The target is an ImmA/IrrE family metallo-endopeptidase from Campylobacterales.

Target sequence: MYSPDYVKATNIAADLLLTIPNIKSGRPINFKAILDNQGIIVKIVPELPVEAQLDPVEKIIKIRQDNMPIQRKFFSIAHELGHWFLHSRDKIRNRYSNCDGDYYFEEQEANAFAAELLMPFNEVAKCIMWGYSVMDLMDRFNVSFEFASIRYDFVSNGIY

Starting minibinder: GKAARKILARIQRELDPELAKTFKRASEKVLEKIEKNGIKPKNPEEIAKLEKEVKEEAKKLRKAKKKGDEAAVERIEQRIRRTLQYILFALRQ

The predicted pose of the binder on its target:
Amino acid sequence: MYSPDYVKATNIAADLLLTIPNIKSGRPINFKAILDNQGIIVKIVPELPVEAQLDPVEKIIKIRQDNMPIQRKFFSIAHELGHWFLHSRDKIRNRYSNCDGDYYFEEQEANAFAAELLMPFNEVAKCIMWGYSVMDLMDRFNVSFEFASIRYDFVSNGIY
Amino acid sequence: GKAARKILARIQRELDPELAKTFKRASEKVLEKIEKNGIKPKNPEEIAKLEKEVKEEAKKLRKAKKKGDEAAVERIEQRIRRTLQYILFALRQ
């Protein structure tokens, strides 16, 4: 695969929002509904050398304990769920070098999955049409300013 | 720009009138940025693939509308919107 499949990644996230009971219990997203449905446990660990890691064999998402805002940890969880739904589950993901282009494409796909899961394009578009600012999006979806800003620009320059 | 305009026009013809109008507005914004910044599409094969997907989904949408399957109509319309979004994104790359 020589390029990320953004459409596939976002369609899978969108289908997830429609099919798992109680996953979208209002906004922000209900991570517990997804995690319970999939049998995945999230653990906060003090000395993880990377920000987040998925162990698909044990069904554990490890999140590094640090001083970053909780909203960034939510993005990390969504990103690792992207790997779970989109990518191979037969390998323990680790911190091994990923200069390989395939790893880069998988990271972009997981980011697109997370973006759709946390801030669905059509819902964000409606918010913008109703006059929401970036700050309003942060509150509505419980996401960081940085992510809300990126998503705002992406949606504002697209179809709605 | 002329190549991007032709692609967008072909895609627009596949869409229901309401969505076509919305896509036309978004397309003009992207074309302005392409012309202002001298951007050329870097992945024309990806854009062609996405165009084909729009055509296939548009056909499914028309079929779902004839059947009155409102859930399918909504799902397919949202898939088309996401595909159109990534076409516009790819044209800006």

Nothing was measured at the bench; all structures and effects on binding are computed predictions.

The first candidate was K49R/F89Q. Binder K49 formed a salt bridge with target D5, and F89 rested against target F154. The predicted verdict for binding was essentially no change, so the starting design remained the parent. R49 kept the bridge and added a hydrogen bond to target S3, while Q89 only grazed target Y6 and F154. Small gains and losses may have cancelled.

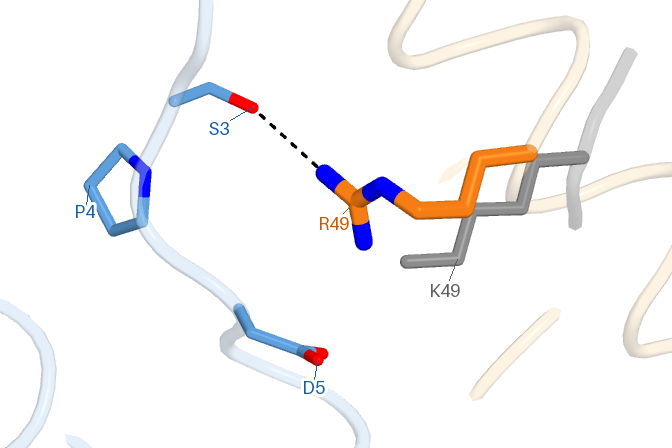
K49R beside target S3, P4 and D5, with the old side chain gray, the new one orange and target residues blue. Each close-up shows one of several predicted models, with close polar atoms joined by dashes; the text follows the consensus of the predictions, so the two can differ.

A26D/T83M changed two lightly engaged binder residues: A26 brushed target G158 and I159, and T83 brushed target V7. This variant was predicted to bind far less strongly than the parent and was dropped. No reliable pose emerged, so I can only guess that charge or extra bulk fitted poorly.

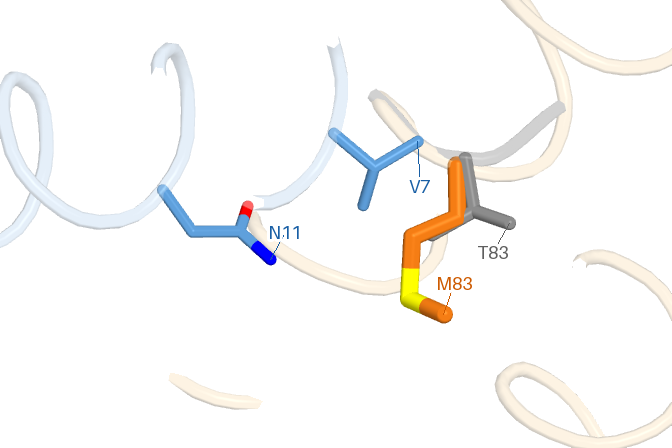
T83M with target V7 and N11.

In L19Y/L88P/R92N, both original leucines skimmed target I159, L88 also reached target G158, and R92 hydrogen-bonded to the target's N157 backbone. Following these changes, modelled binding was much weaker, and the parent stayed. The binder shifted, and none of the new residues held a steady contact. Proline probably disrupted helix 4, which supplied most of the interface.

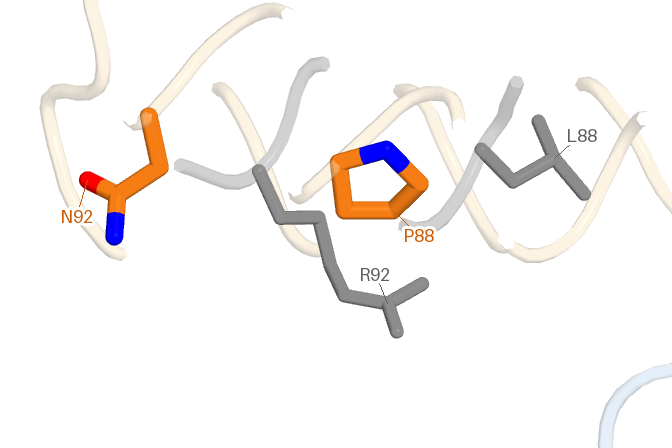
L88P and R92N, with the old binder laid onto the new pose.

K33F/L50I replaced a lysine hydrogen-bonded to target N157 and a leucine lying against target V7. The pair made the binder far less sticky in the prediction and was discarded. Phenylalanine cannot make that hydrogen bond, but without a trustworthy pose the cause remained unclear.

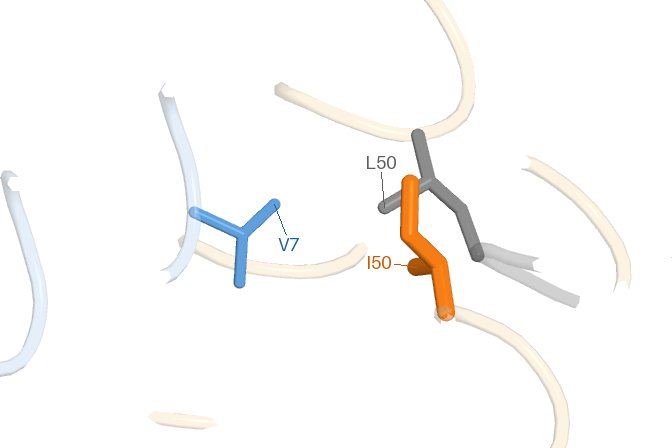
L50I with target V7.

Next came Q85A/Y86F. Binder Q85 contacted target F121, F154 and G158 and hydrogen-bonded to the backbone of F154 and I159; binder Y86 sat among target Y6, V7, T10 and F154. The result was an improvement in predicted binding, and this became the parent. A85 still touched both target phenylalanines, and F86 kept all the tyrosine's neighbours. Elsewhere, binder R82 reached target F121 and binder R92 gained a salt bridge to target D153. This largely hydrophobic patch plausibly preferred less polar side chains, though neither change was tested alone.

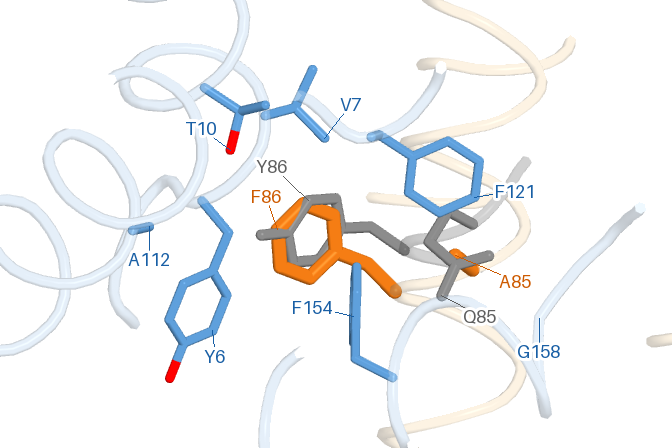
Y86F and Q85A among target Y6, V7, T10, F121 and F154.

For E45M/R82Y/R92L, binder E45 had no steady partner, R82 hydrogen-bonded to target N11 and touched F121, and R92 engaged target D153 and N157. The computed verdict was impaired binding, so nothing was kept. Y82 preserved the arginine's contacts, and M45 grazed target M1. L92 lost the D153 salt bridge, and binder R79 lost its bridge to target D15, so weaker charge pairing may have been responsible.

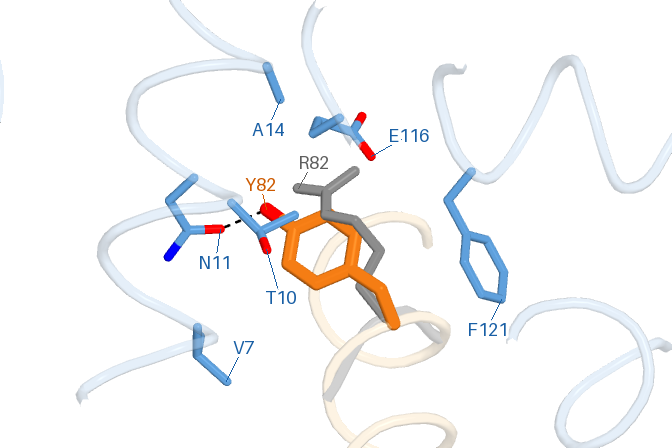
R82Y with target T10, N11, E116 and F121.

R79Y/R81N removed two binder arginines. R79 lay against target N11 and paired with D15, while R81 touched target I159. The variant was expected to bind less strongly than the parent and was set aside. N81 kept the I159 contact and hydrogen-bonded to target N122. Y79 still reached N11, but a neutral ring cannot form a salt bridge, which probably contributed.

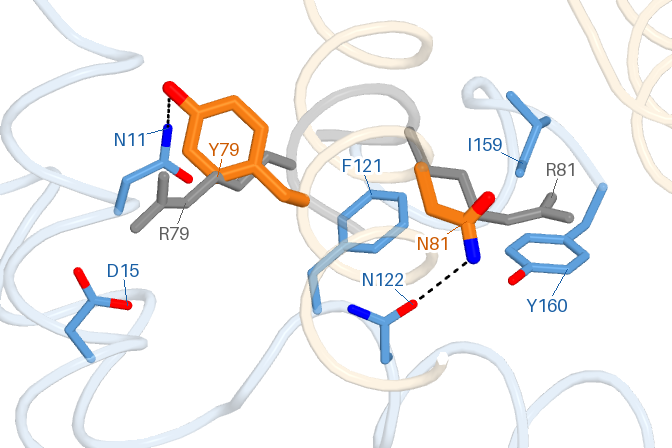
R81N and R79Y with target N11, D15, N122 and I159.

Before A26Y/R81L, binder A26 only skimmed target N157 and G158, and R81 leaned on target I159. After it, predicted binding was weaker, and the parent stood. Y26 settled against target I159 and Y160, and L81 stayed on I159, but binder T22, F23 and L84 all lost that residue. The large ring may have displaced existing packing.

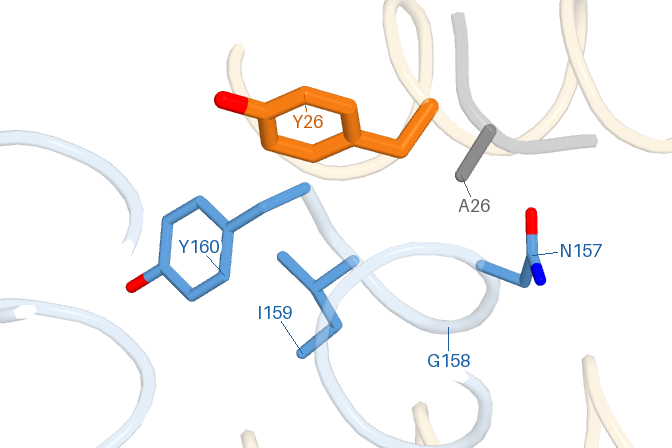
A26Y with target N157, G158, I159 and Y160.

Q78G/A85T/F89Q altered helix 4, where Q78 touched target N122, A85 touched target F121 and F154, and F89 also met F154. These changes rendered the binder stickier in the model and were all carried forward. T85 kept both aromatic neighbours, added target G158 and hydrogen-bonded to the target's I159 backbone. Q89 stayed against F154, while G78 hardly reached N122. Threonine may have filled the space better than alanine, but the credit belongs to the trio.

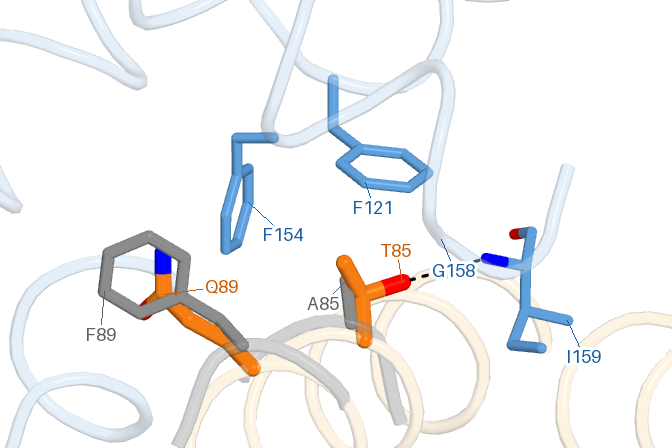
A85T and F89Q with target F121, F154, G158 and I159.

L19M/R79P replaced a leucine grazing target I159 and the arginine that engaged target N11 and D15. What came out was a decline in predicted binding, and the candidate was dropped. M19 behaved much like leucine, and P79 touched N11 without pairing with D15. As with tyrosine here, the missing charge was a likely cost, perhaps compounded by proline straining the helix.

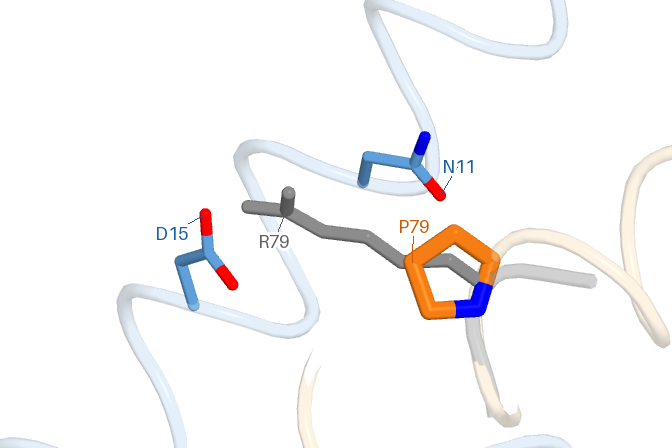
R79P with target N11 and D15.

In K49R/R81M/T83L, the original K49 paired with target D5, R81 touched target I159 and hydrogen-bonded to the Y160 backbone, and T83 sat against target V7. The prediction was a large impairment, leaving the parent in place. M81 and L83 kept their packing partners, but the hydrogen bond vanished and R49 had no steady contact. Since arginine at 49 had held the bridge earlier, I would sooner suspect the other two changes.

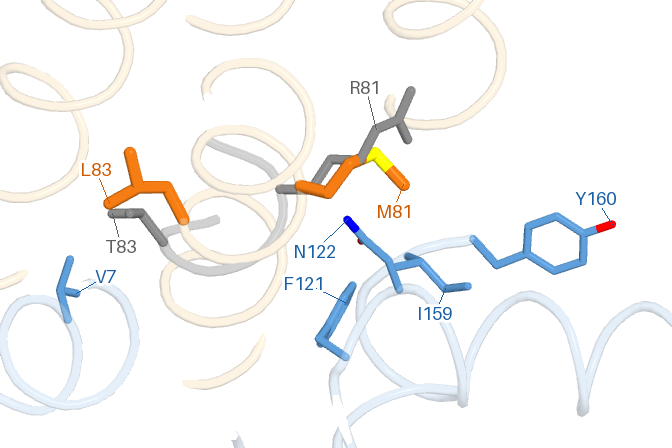
R81M and T83L with target V7, F121, I159 and Y160.

G78D/L88E put acids where binder G78 barely reached target N122 and L88 rested on target I159. This variant was modelled as binding far more weakly than the parent and was not kept. D78 gained a hydrogen bond to N122, while E88 left I159 for target N157. Trading a hydrophobic contact for a carboxylate, which is costly to strip of water, may have outweighed the new bond.

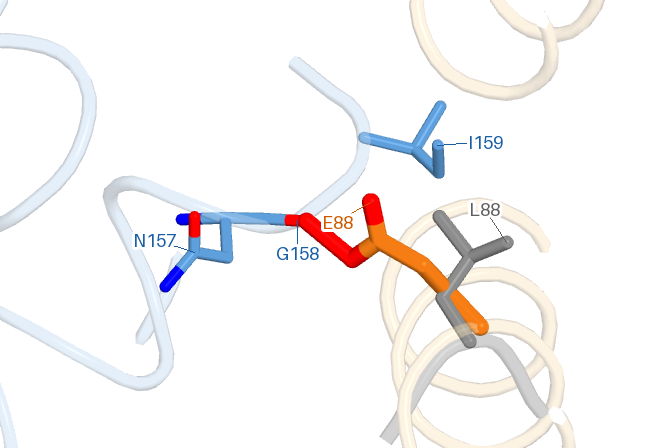
L88E with target N157, G158 and I159.

A26W/F86T enlarged the alanine near target G158 and I159 and removed the ring nestled among target Y6, V7 and F154. Following this, predicted binding fell steeply, and the parent was retained. There was no dependable pose to inspect. Crowding at binder position 26 and a cavity at 86 were both plausible.

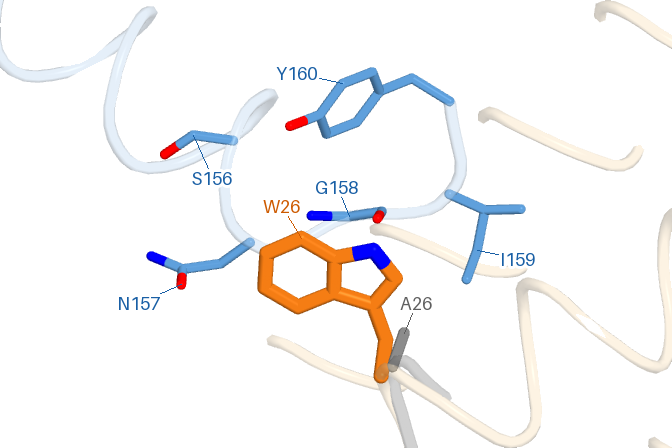
A26W laid onto the parent's pose, with target S156 through Y160.

L19K/Q89N changed the leucine skimming target I159 and the glutamine lying on target F154. The pair left the binder less sticky by prediction and was discarded. K19 made no steady contact, while N89 kept F154 and added a hydrogen bond to its backbone. Binder R81 lost its bond to target Y160, but these mixed contacts did not clearly explain the result.

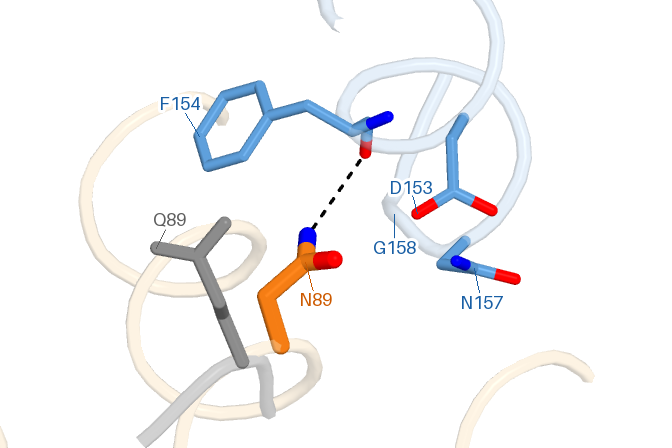
Q89N with target D153, F154, N157 and G158.

For K21R/T85V, binder K21 had no steady partner, while T85 touched target F121, F154 and G158 and bonded to the I159 backbone. The changes brought an improvement in computed binding and gave a new parent. R21 remained unengaged, and V85 sat against target F154 and N157. Binder T22 gained target I159 and Y160 as binder R81 lost them, and binder E53 reached target V7. Valine swaps threonine's hydroxyl for a methyl, which probably suited the aromatic surface, although R21 cannot be ruled out.

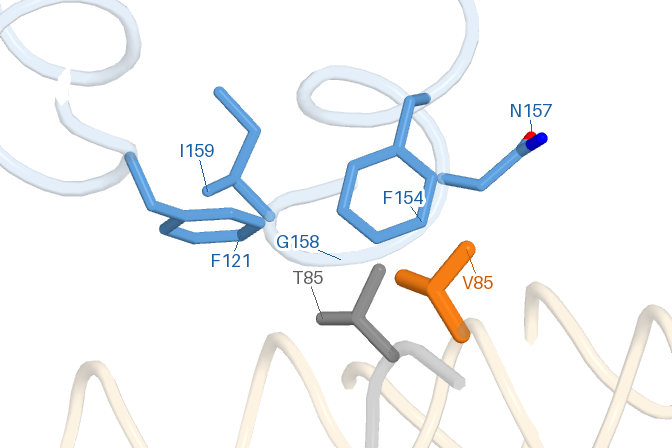
T85V with target F121, F154, N157, G158 and I159.

R62Y/A90Y/R92L changed three binder residues that had no steady target contact in this parent. The predicted verdict was weaker binding, so none was kept. Y90 touched target Y6 and hydrogen-bonded to the P4 backbone, while Y62 and L92 stayed unengaged. However, binder E46 came close to target D5, and binder R82 lost its hold on target T10. That loss and repulsion between the acids may have outweighed the gain.

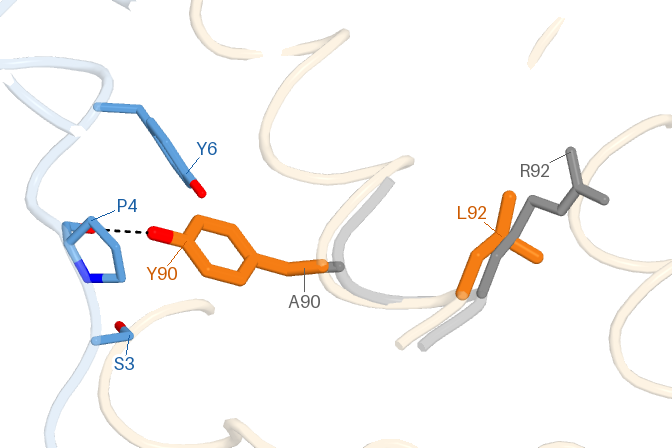
A90Y and R92L with target S3, P4 and Y6.

The best design overall was therefore the K21R/T85V candidate, which carried K21R/Q78G/Q85V/Y86F/F89Q relative to the start. It was predicted to bind far better than the starting binder, with a confidently modelled interface.

Final sequence: GKAARKILARIQRELDPELARTFKRASEKVLEKIEKNGIKPKNPEEIAKLEKEVKEEAKKLRKAKKKGDEAAVERIEGRIRRTLVFILQALRQ

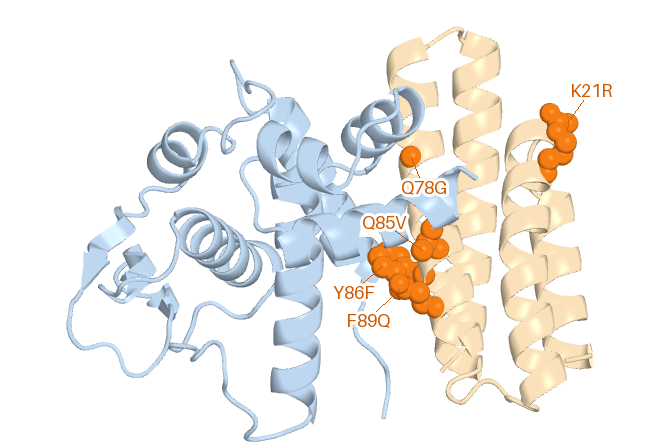
The final complex, with the target pale blue, the binder pale orange and side chains that differ from the start as orange spheres.

The predictions favored a hydrophobic centre on binder helix 4: a compact residue such as valine at 85 against target F154, and phenylalanine at 86 against target Y6, T10 and F154. Glutamine was enough at binder position 89. Around that centre they favored positive side chains facing the target's acids, with binder K49 at target D5, R79 at target D15, and R82 at target E116, where it also hydrogen-bonded to T10 and N11. Every candidate replacing binder R81 fared worse too.

Because changes always came in groups, the warnings are inferences. The predictions argued against bulk or charge at binder position 26, larger residues at 83, losing the ring at 86, an acid at 88, proline in helix 4, and negative charge close to target D5. Extra hydrogen bonds were a poor guide, since several losing candidates gained one and two of the winners gave some up.